Student: What stands out at this site on the target, a coenzyme Q-binding COQ10 START domain protein from Methylococcales?

Tutor: An arginine on a strand, touched by both chains of the antibody Fv. All structures and binding effects here are computed rather than measured.

Student: Here is the target sequence: MSSFHKQVTVHYTADQMYELVNDINAYSTFIPLCVSSEVHEQDHKLRATIKIAKGKIGFGFTTVNTMEKGRSITMNLENGPFKTLKGVWQFNPLGTEECIISLHFDFDFSNKLLGVALGGLFKQLCDSMVESFRKQAAVRYG

And here is the starting antibody: VH: DVQLQESGPSLVKPSQTLSLTCSVTGDDFKFHDYSWIRKFPGNRLEYMGFVLPDGSAHYNPSLKSRISITRDTSKNQYYLDLNSVTTEDTATYYCANFNLDYWGQGTLVTVSA VL: DIVLTQSPATLSVTPGNSVSLSCRASQSVKDYLHWYQQKSHESPRLLIKYASERFSGIPSRFSGSGSGTDFTLSINSVETEDFGMYFCQQGYSQPFTFGGGTKLEIK

Numbering is sequential along each chain. How does the antibody sit?

Tutor: I'll mark its residues heavy-chain or light-chain; unmarked ones are the target's. The arginine is Arg71. The light chain covers nearby Asp15, Glu68 and Lys69, the heavy chain lies across strands bearing Val88, Asn92 and His104, and both reach Leu94.

Student: The first trial is heavy-chain Asp28Met with light-chain Tyr50Asn. What happens?

Tutor: Predicted binding is about unchanged, so the starting design remains the current lead. The methionine replaces a CDR-H1 salt bridge to Lys86 with packing. The asparagine, in CDR-L2, loses the tyrosine's hydrogen bonds to Glu68 and the Lys69 backbone. Those contacts appear dispensable here.

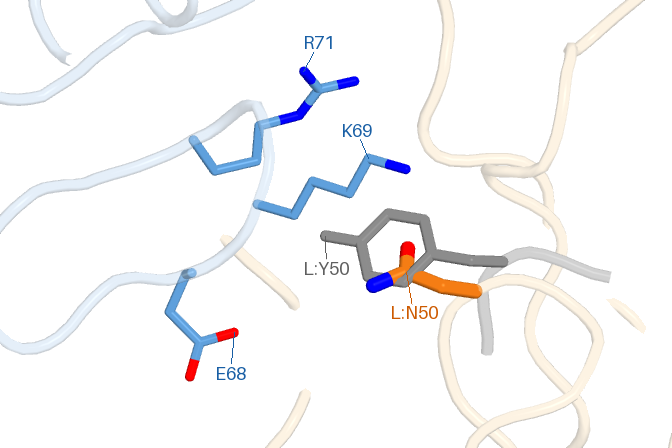
Light-chain Tyr50Asn is shown near Glu68, Lys69 and Arg71, with the old side chain gray, the new one orange and target residues blue. These views use one predicted model apiece and draw its polar contacts as dashes; the text goes by what most predictions agree on, which may be fewer bonds.

Student: What about heavy-chain Phe31Ser with light-chain Ser93Tyr?

Tutor: That is a far poorer predicted binder, with no reliable pose. The CDR-H1 phenylalanine had rested on Lys86, Val88, His104 and Asp106, a surface serine is too small to cover. However, the CDR-L3 serine had hydrogen-bonded to the Leu94 backbone, and tyrosine might crowd that spot.

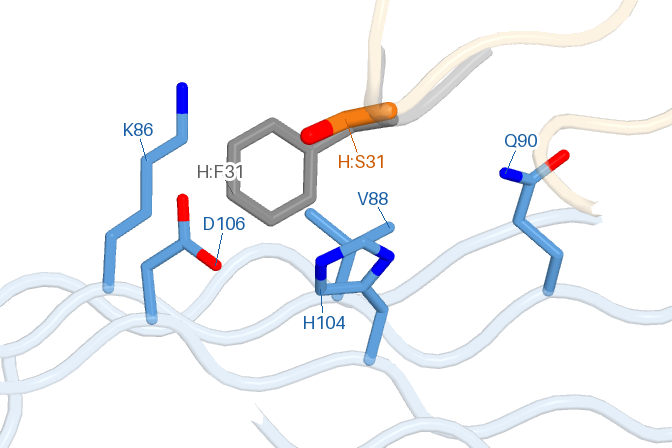
Heavy-chain Phe31Ser is overlaid on the earlier pose near Lys86, Val88, Gln90, His104 and Asp106.

Student: And light-chain Gln94Gly/Phe96Tyr?

Tutor: The pair is predicted to improve binding and becomes the current lead. In CDR-L3, glycine gives up the glutamine's packing and backbone hydrogen bond with Leu94. The tyrosine keeps the ring on Pro93 while adding packing and a hydrogen bond with Arg71. Its hydroxyl may help, or glycine may let the loop settle; the trial cannot separate them.

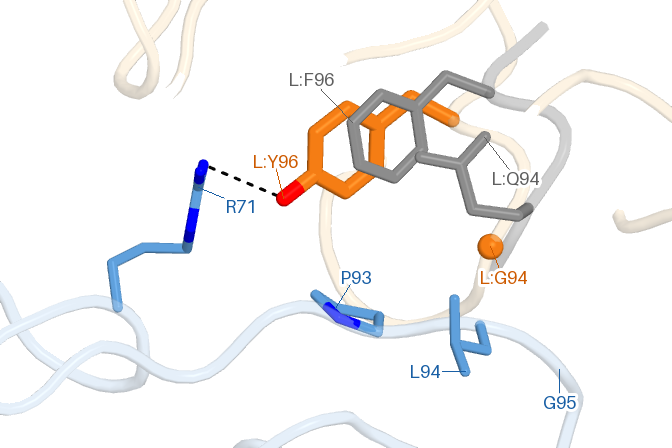
Light-chain Gln94Gly/Phe96Tyr is shown with Arg71, Pro93, Leu94 and Gly95.

Student: How does heavy-chain Asp33Asn/Leu52Asn fare?

Tutor: It ranks worse than the current lead. The aspartate, in CDR-H1, bonds to Gln90 in that lead, and its replacement reaches Asn92 too. In CDR-H2, the leucine's packing on Ile100 gives way to a hydrogen bond with Asn92. The added polar contacts may not repay the cost of shedding their water.

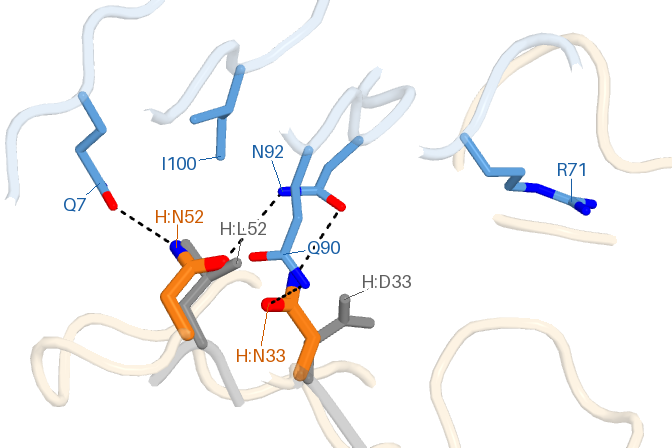
Heavy-chain Asp33Asn/Leu52Asn is shown with Gln7, Arg71, Gln90, Asn92 and Ile100.

Student: What of heavy-chain Phe31Tyr with light-chain Gly94Asp?

Tutor: This is computed to be strongly unfavorable, and its placement is uncertain. The added hydroxyl may fit badly where phenylalanine lay against Val88 and His104. Equally, aspartate brings charge and bulk where glycine only grazed Pro93, Leu94 and Gly95.

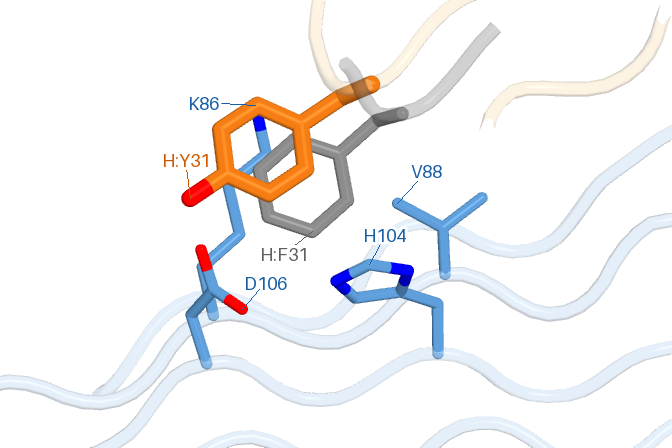
Heavy-chain Phe31Tyr is superimposed on the earlier pose beside Lys86, Val88, His104 and Asp106.

Student: And heavy-chain Asp33Asn/Asp54Asn?

Tutor: It scores level with the current lead, which stays. Heavy-chain Asn33 bonds to Asn92 in place of Gln90. Heavy-chain Asn54, in CDR-H2, still packs on His5 and adds a hydrogen bond to Gln7. Neither negative charge seems necessary.

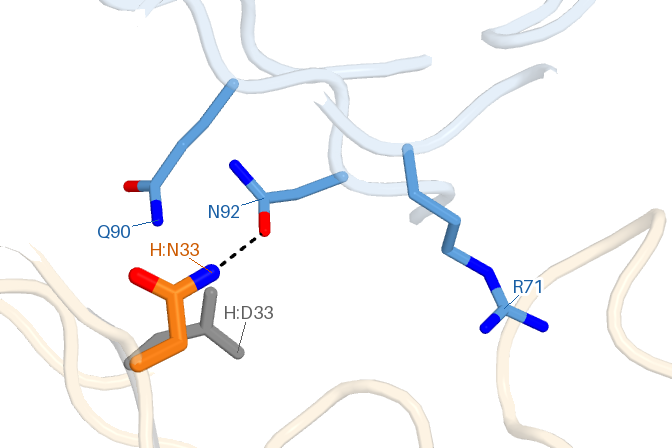
Heavy-chain Asp33Asn is shown with Arg71, Gln90 and Asn92.

Student: What does heavy-chain Asp33Asn/Phe98Gln do?

Tutor: It scores above the current lead and takes its place, keeping the light-chain mutations. The asparagine again switches from Gln90 to Asn92. In CDR-H3, a phenylalanine that only brushed Arg71 and Ser72 becomes a glutamine bonded to Gln90. Amides both donate and accept hydrogen bonds, which plausibly suits these target amides. The asparagine brought no gain in its other pairings, so the glutamine or the combination may matter.

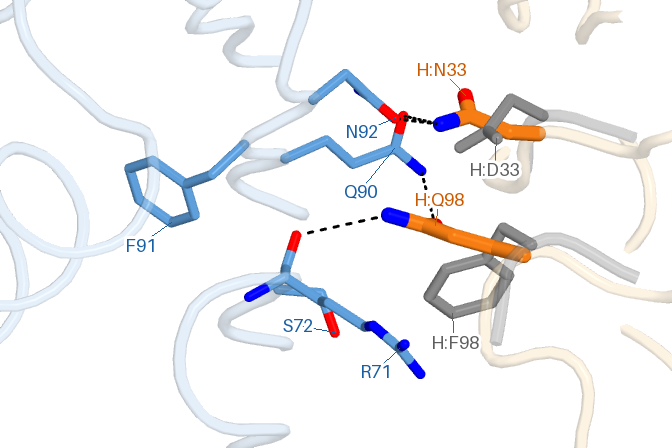
Heavy-chain Asp33Asn/Phe98Gln is shown with Arg71, Ser72, Gln90, Phe91 and Asn92.

Student: How about heavy-chain Asn33Asp/Asp54Ile?

Tutor: It ranks far worse, and no dependable pose emerges. Aspartate returns where asparagine bonded to Asn92, while a branched, nonpolar isoleucine replaces the aspartate against His5. Earlier leads tolerated heavy-chain Asp33, which casts suspicion on the isoleucine, though those leads lacked heavy-chain Gln98.

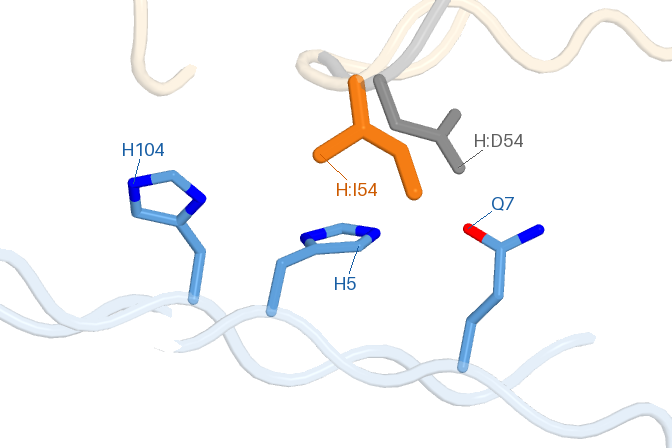
Heavy-chain Asp54Ile is laid over the earlier pose near His5, Gln7 and His104.

Student: And heavy-chain Gln98Leu with light-chain Tyr32Phe?

Tutor: They are predicted to impair binding severely, leaving the pose in doubt. Leucine cannot make the glutamine's hydrogen bond to Gln90, and phenylalanine lacks the hydroxyl that tied the CDR-L1 tyrosine to Asp15. Either loss could contribute.

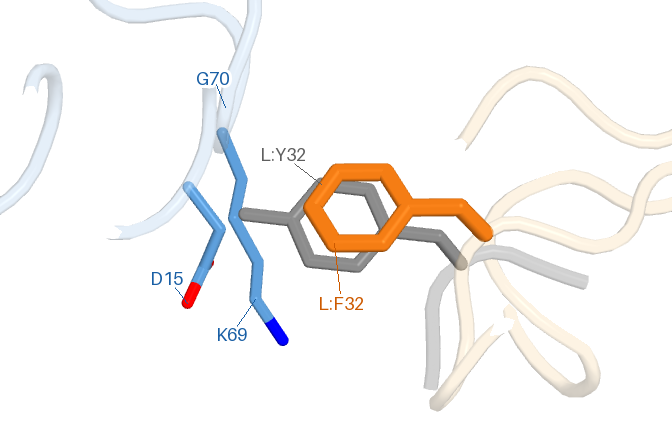
Light-chain Tyr32Phe is shown with Asp15, Lys69 and Gly70.

Student: What happens with heavy-chain Asn33Glu/Asn99Phe?

Tutor: The variant scores below the current lead. Glutamate preserves the bond to Asn92, although with a longer, charged side chain. In CDR-H3, phenylalanine packs on Glu68, Arg71 and Ser72, but the asparagine's backbone hydrogen bond to Arg71 disappears. A wholly nonpolar ring may suit that charged patch poorly.

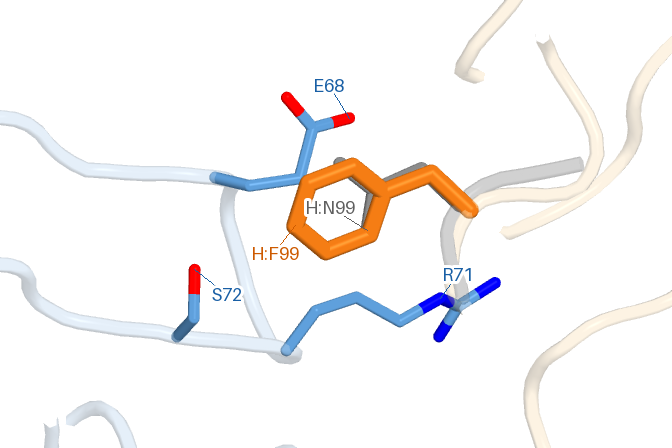
Heavy-chain Asn99Phe is shown with Glu68, Arg71 and Ser72.

Student: What about heavy-chain Phe31Leu with light-chain Tyr32Glu?

Tutor: This is a much poorer predicted binder, without a trustworthy pose. Leucine stays hydrophobic but offers Val88 and His104 a different shape. Glutamate removes the ring from Asp15, Lys69 and Gly70 and could repel Asp15.

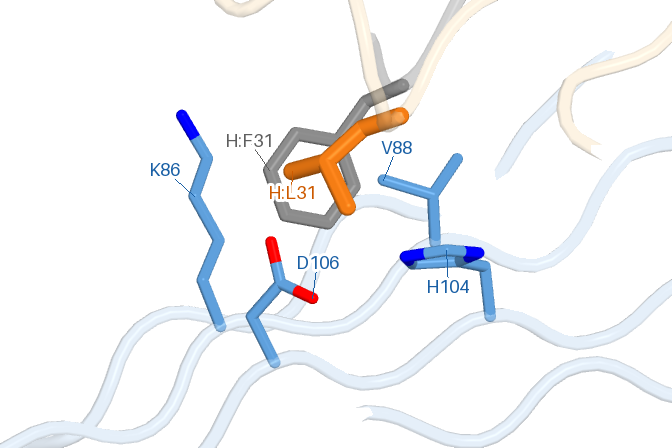
Heavy-chain Phe31Leu is shown with Lys86, Val88, His104 and Asp106.

Student: And heavy-chain Phe50Ile with light-chain Tyr50Glu?

Tutor: The pair scores far below the current lead. The isoleucine, in CDR-H2, hardly reaches Asn92, where phenylalanine packed. The glutamate keeps the Lys69 contacts but swaps a hydrogen bond to Glu68 for a neighboring like charge. Since asparagine was tolerated there earlier, repulsion or the lost heavy-chain ring is a likelier cause than the missing tyrosine.

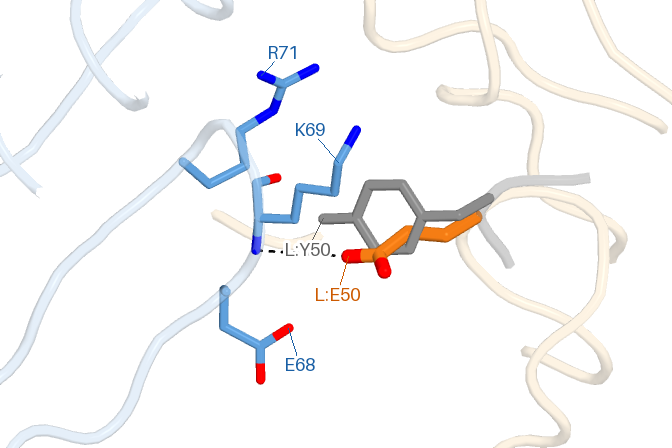
Light-chain Tyr50Glu is shown with Glu68, Lys69 and Arg71.

Student: How does heavy-chain Phe31Ile with light-chain His34Arg compare?

Tutor: It ranks about the same, so the current lead stays. Isoleucine keeps the packing on Val88 and His104 and the backbone bond to Gln90, while losing Lys86 and Asp106. The CDR-L1 arginine drops the histidine's bond to Arg71, which bonds to the light-chain Gly91 backbone instead. So an aromatic ring seems optional over Val88, though the contacts don't explain why isoleucine might suit it better than leucine.

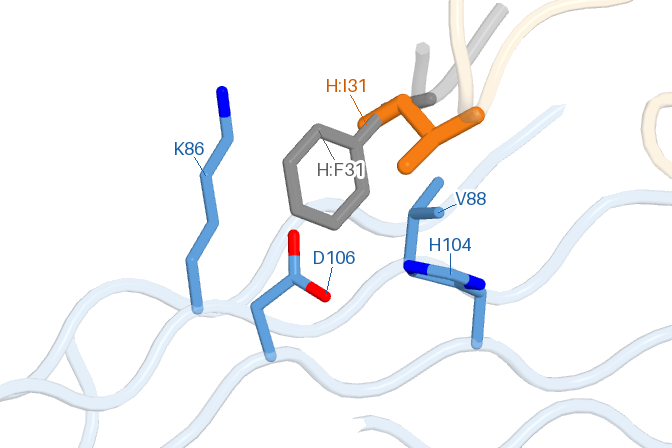
Heavy-chain Phe31Ile is shown with Lys86, Val88, His104 and Asp106.

Student: What of heavy-chain Asn99Tyr with light-chain Lys49Arg?

Tutor: Their computed effect is neutral, and neither is kept. Unlike phenylalanine, tyrosine retains the backbone bond to Arg71, and it adds bonds to Asn92 and the Phe91 backbone. The framework arginine keeps the lysine's salt bridge to Glu68 but sits near the positive Arg71. Gains and losses may cancel.

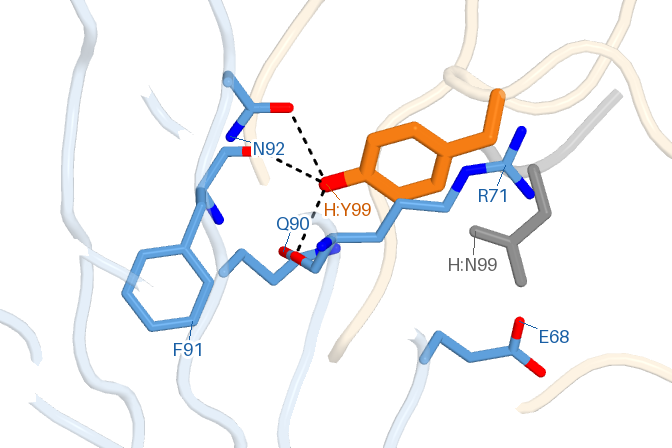
Heavy-chain Asn99Tyr is shown with Glu68, Arg71, Gln90, Phe91 and Asn92.

Student: And light-chain Tyr32Leu/Gly94Phe?

Tutor: That is computed to be highly unfavorable. Leucine only skims Asp15 and Pro93, abandoning the tyrosine's hydrogen bond and broad packing. Phenylalanine restores packing and a backbone bond with Leu94, but the CDR-H3 bonds to Gln90 and Arg71 vanish. The lost ring, the added bulk or both may unsettle the fit.

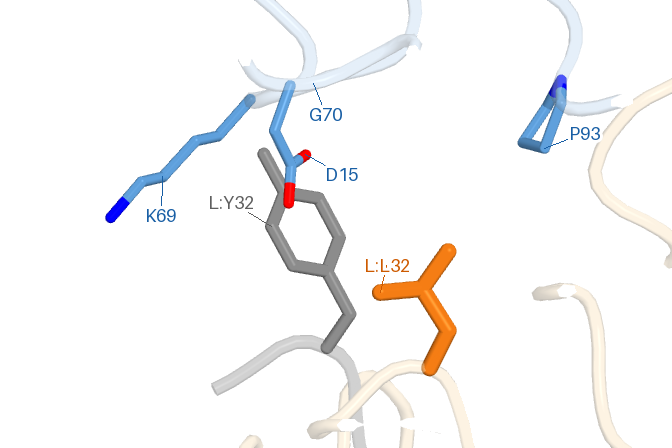
Light-chain Tyr32Leu/Gly94Phe is shown with Asp15, Lys69, Gly70 and Pro93.

Student: What about heavy-chain His32Arg with light-chain Tyr32Phe?

Tutor: Predicted binding hardly moves, and the current lead stands. Where the CDR-H1 histidine just brushed Gln90, arginine bonds to Thr74 and packs on Val88, though close to the positive Lys86. Phenylalanine loses the bond to Asp15 but still packs on Asp15, Lys69 and Gly70. Unless the arginine compensates, the hydroxyl looks expendable, which points to heavy-chain Gln98Leu in the earlier pairing.

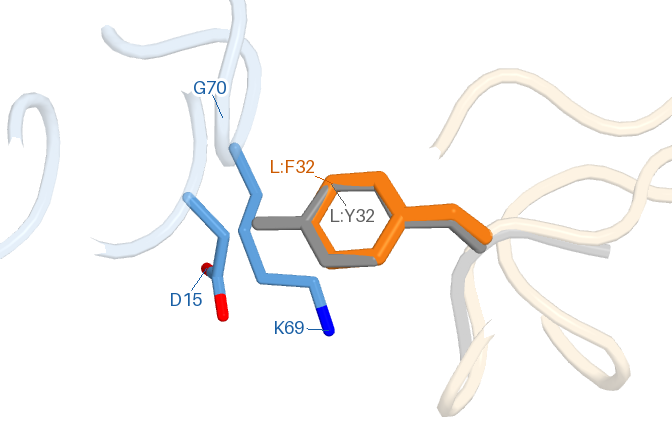
Light-chain Tyr32Phe is drawn beside Asp15, Lys69 and Gly70.

Student: And heavy-chain Asn33Ile/Asp54Glu?

Tutor: It ranks far worse. Isoleucine packs on Gln90 and cannot bond to Asn92, while glutamate adds a hydrogen bond to the existing His5 contact. Heavy-chain Gln98 shifts from Gln90 to Asn92, and heavy-chain Asn99 loses its bond to Arg71. A nonpolar group among these amides may be costly, though the longer acid could contribute.

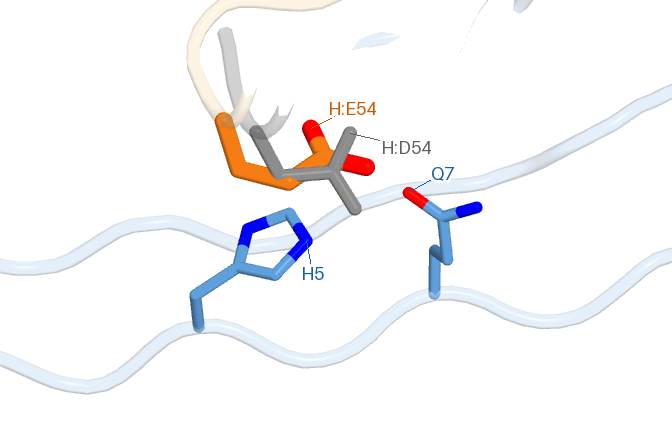
Heavy-chain Asp54Glu is shown with His5 and Gln7.

Student: Which design comes out best overall?

Tutor: The one carrying heavy-chain Asp33Asn/Phe98Gln and light-chain Gln94Gly/Phe96Tyr. It is a far better predicted binder than the start, with a confidently modelled interface. In it, light-chain Tyr96 packs on Pro93, while Arg71 bonds to light-chain His34 and the heavy-chain Asn99 backbone.

Its sequence is: VH: DVQLQESGPSLVKPSQTLSLTCSVTGDDFKFHNYSWIRKFPGNRLEYMGFVLPDGSAHYNPSLKSRISITRDTSKNQYYLDLNSVTTEDTATYYCANQNLDYWGQGTLVTVSA VL: DIVLTQSPATLSVTPGNSVSLSCRASQSVKDYLHWYQQKSHESPRLLIKYASERFSGIPSRFSGSGSGTDFTLSINSVETEDFGMYFCQQGYSGPYTFGGGTKLEIK

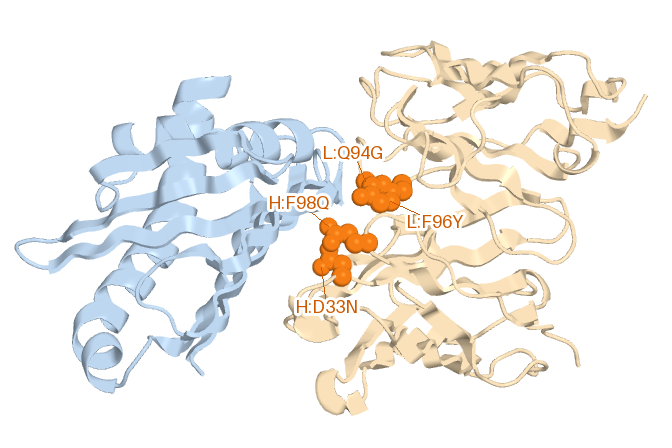
The whole final complex has the target in pale blue, the antibody in pale orange and the side chains that differ from the start as orange spheres.

Student: So what does this target want from a binder?

Tutor: The predictions favor amides at heavy-chain 33 and 98, facing Asn92 and Gln90, and phenylalanine or isoleucine at heavy-chain 31, over Val88 and His104. They favor an aromatic ring at light-chain 32 against Asp15, Lys69 and Gly70, and glycine at light-chain 94 with tyrosine at 96 beside Pro93. Near Arg71, heavy-chain 99 seems to suit a side chain that can hydrogen-bond.

Because the mutations came in pairs, the cautions are inferences. The predictions disfavor acids facing Asp15 or Glu68, aliphatic replacements for the heavy-chain amides at 33 and 98, and bulk or charge at light-chain 94.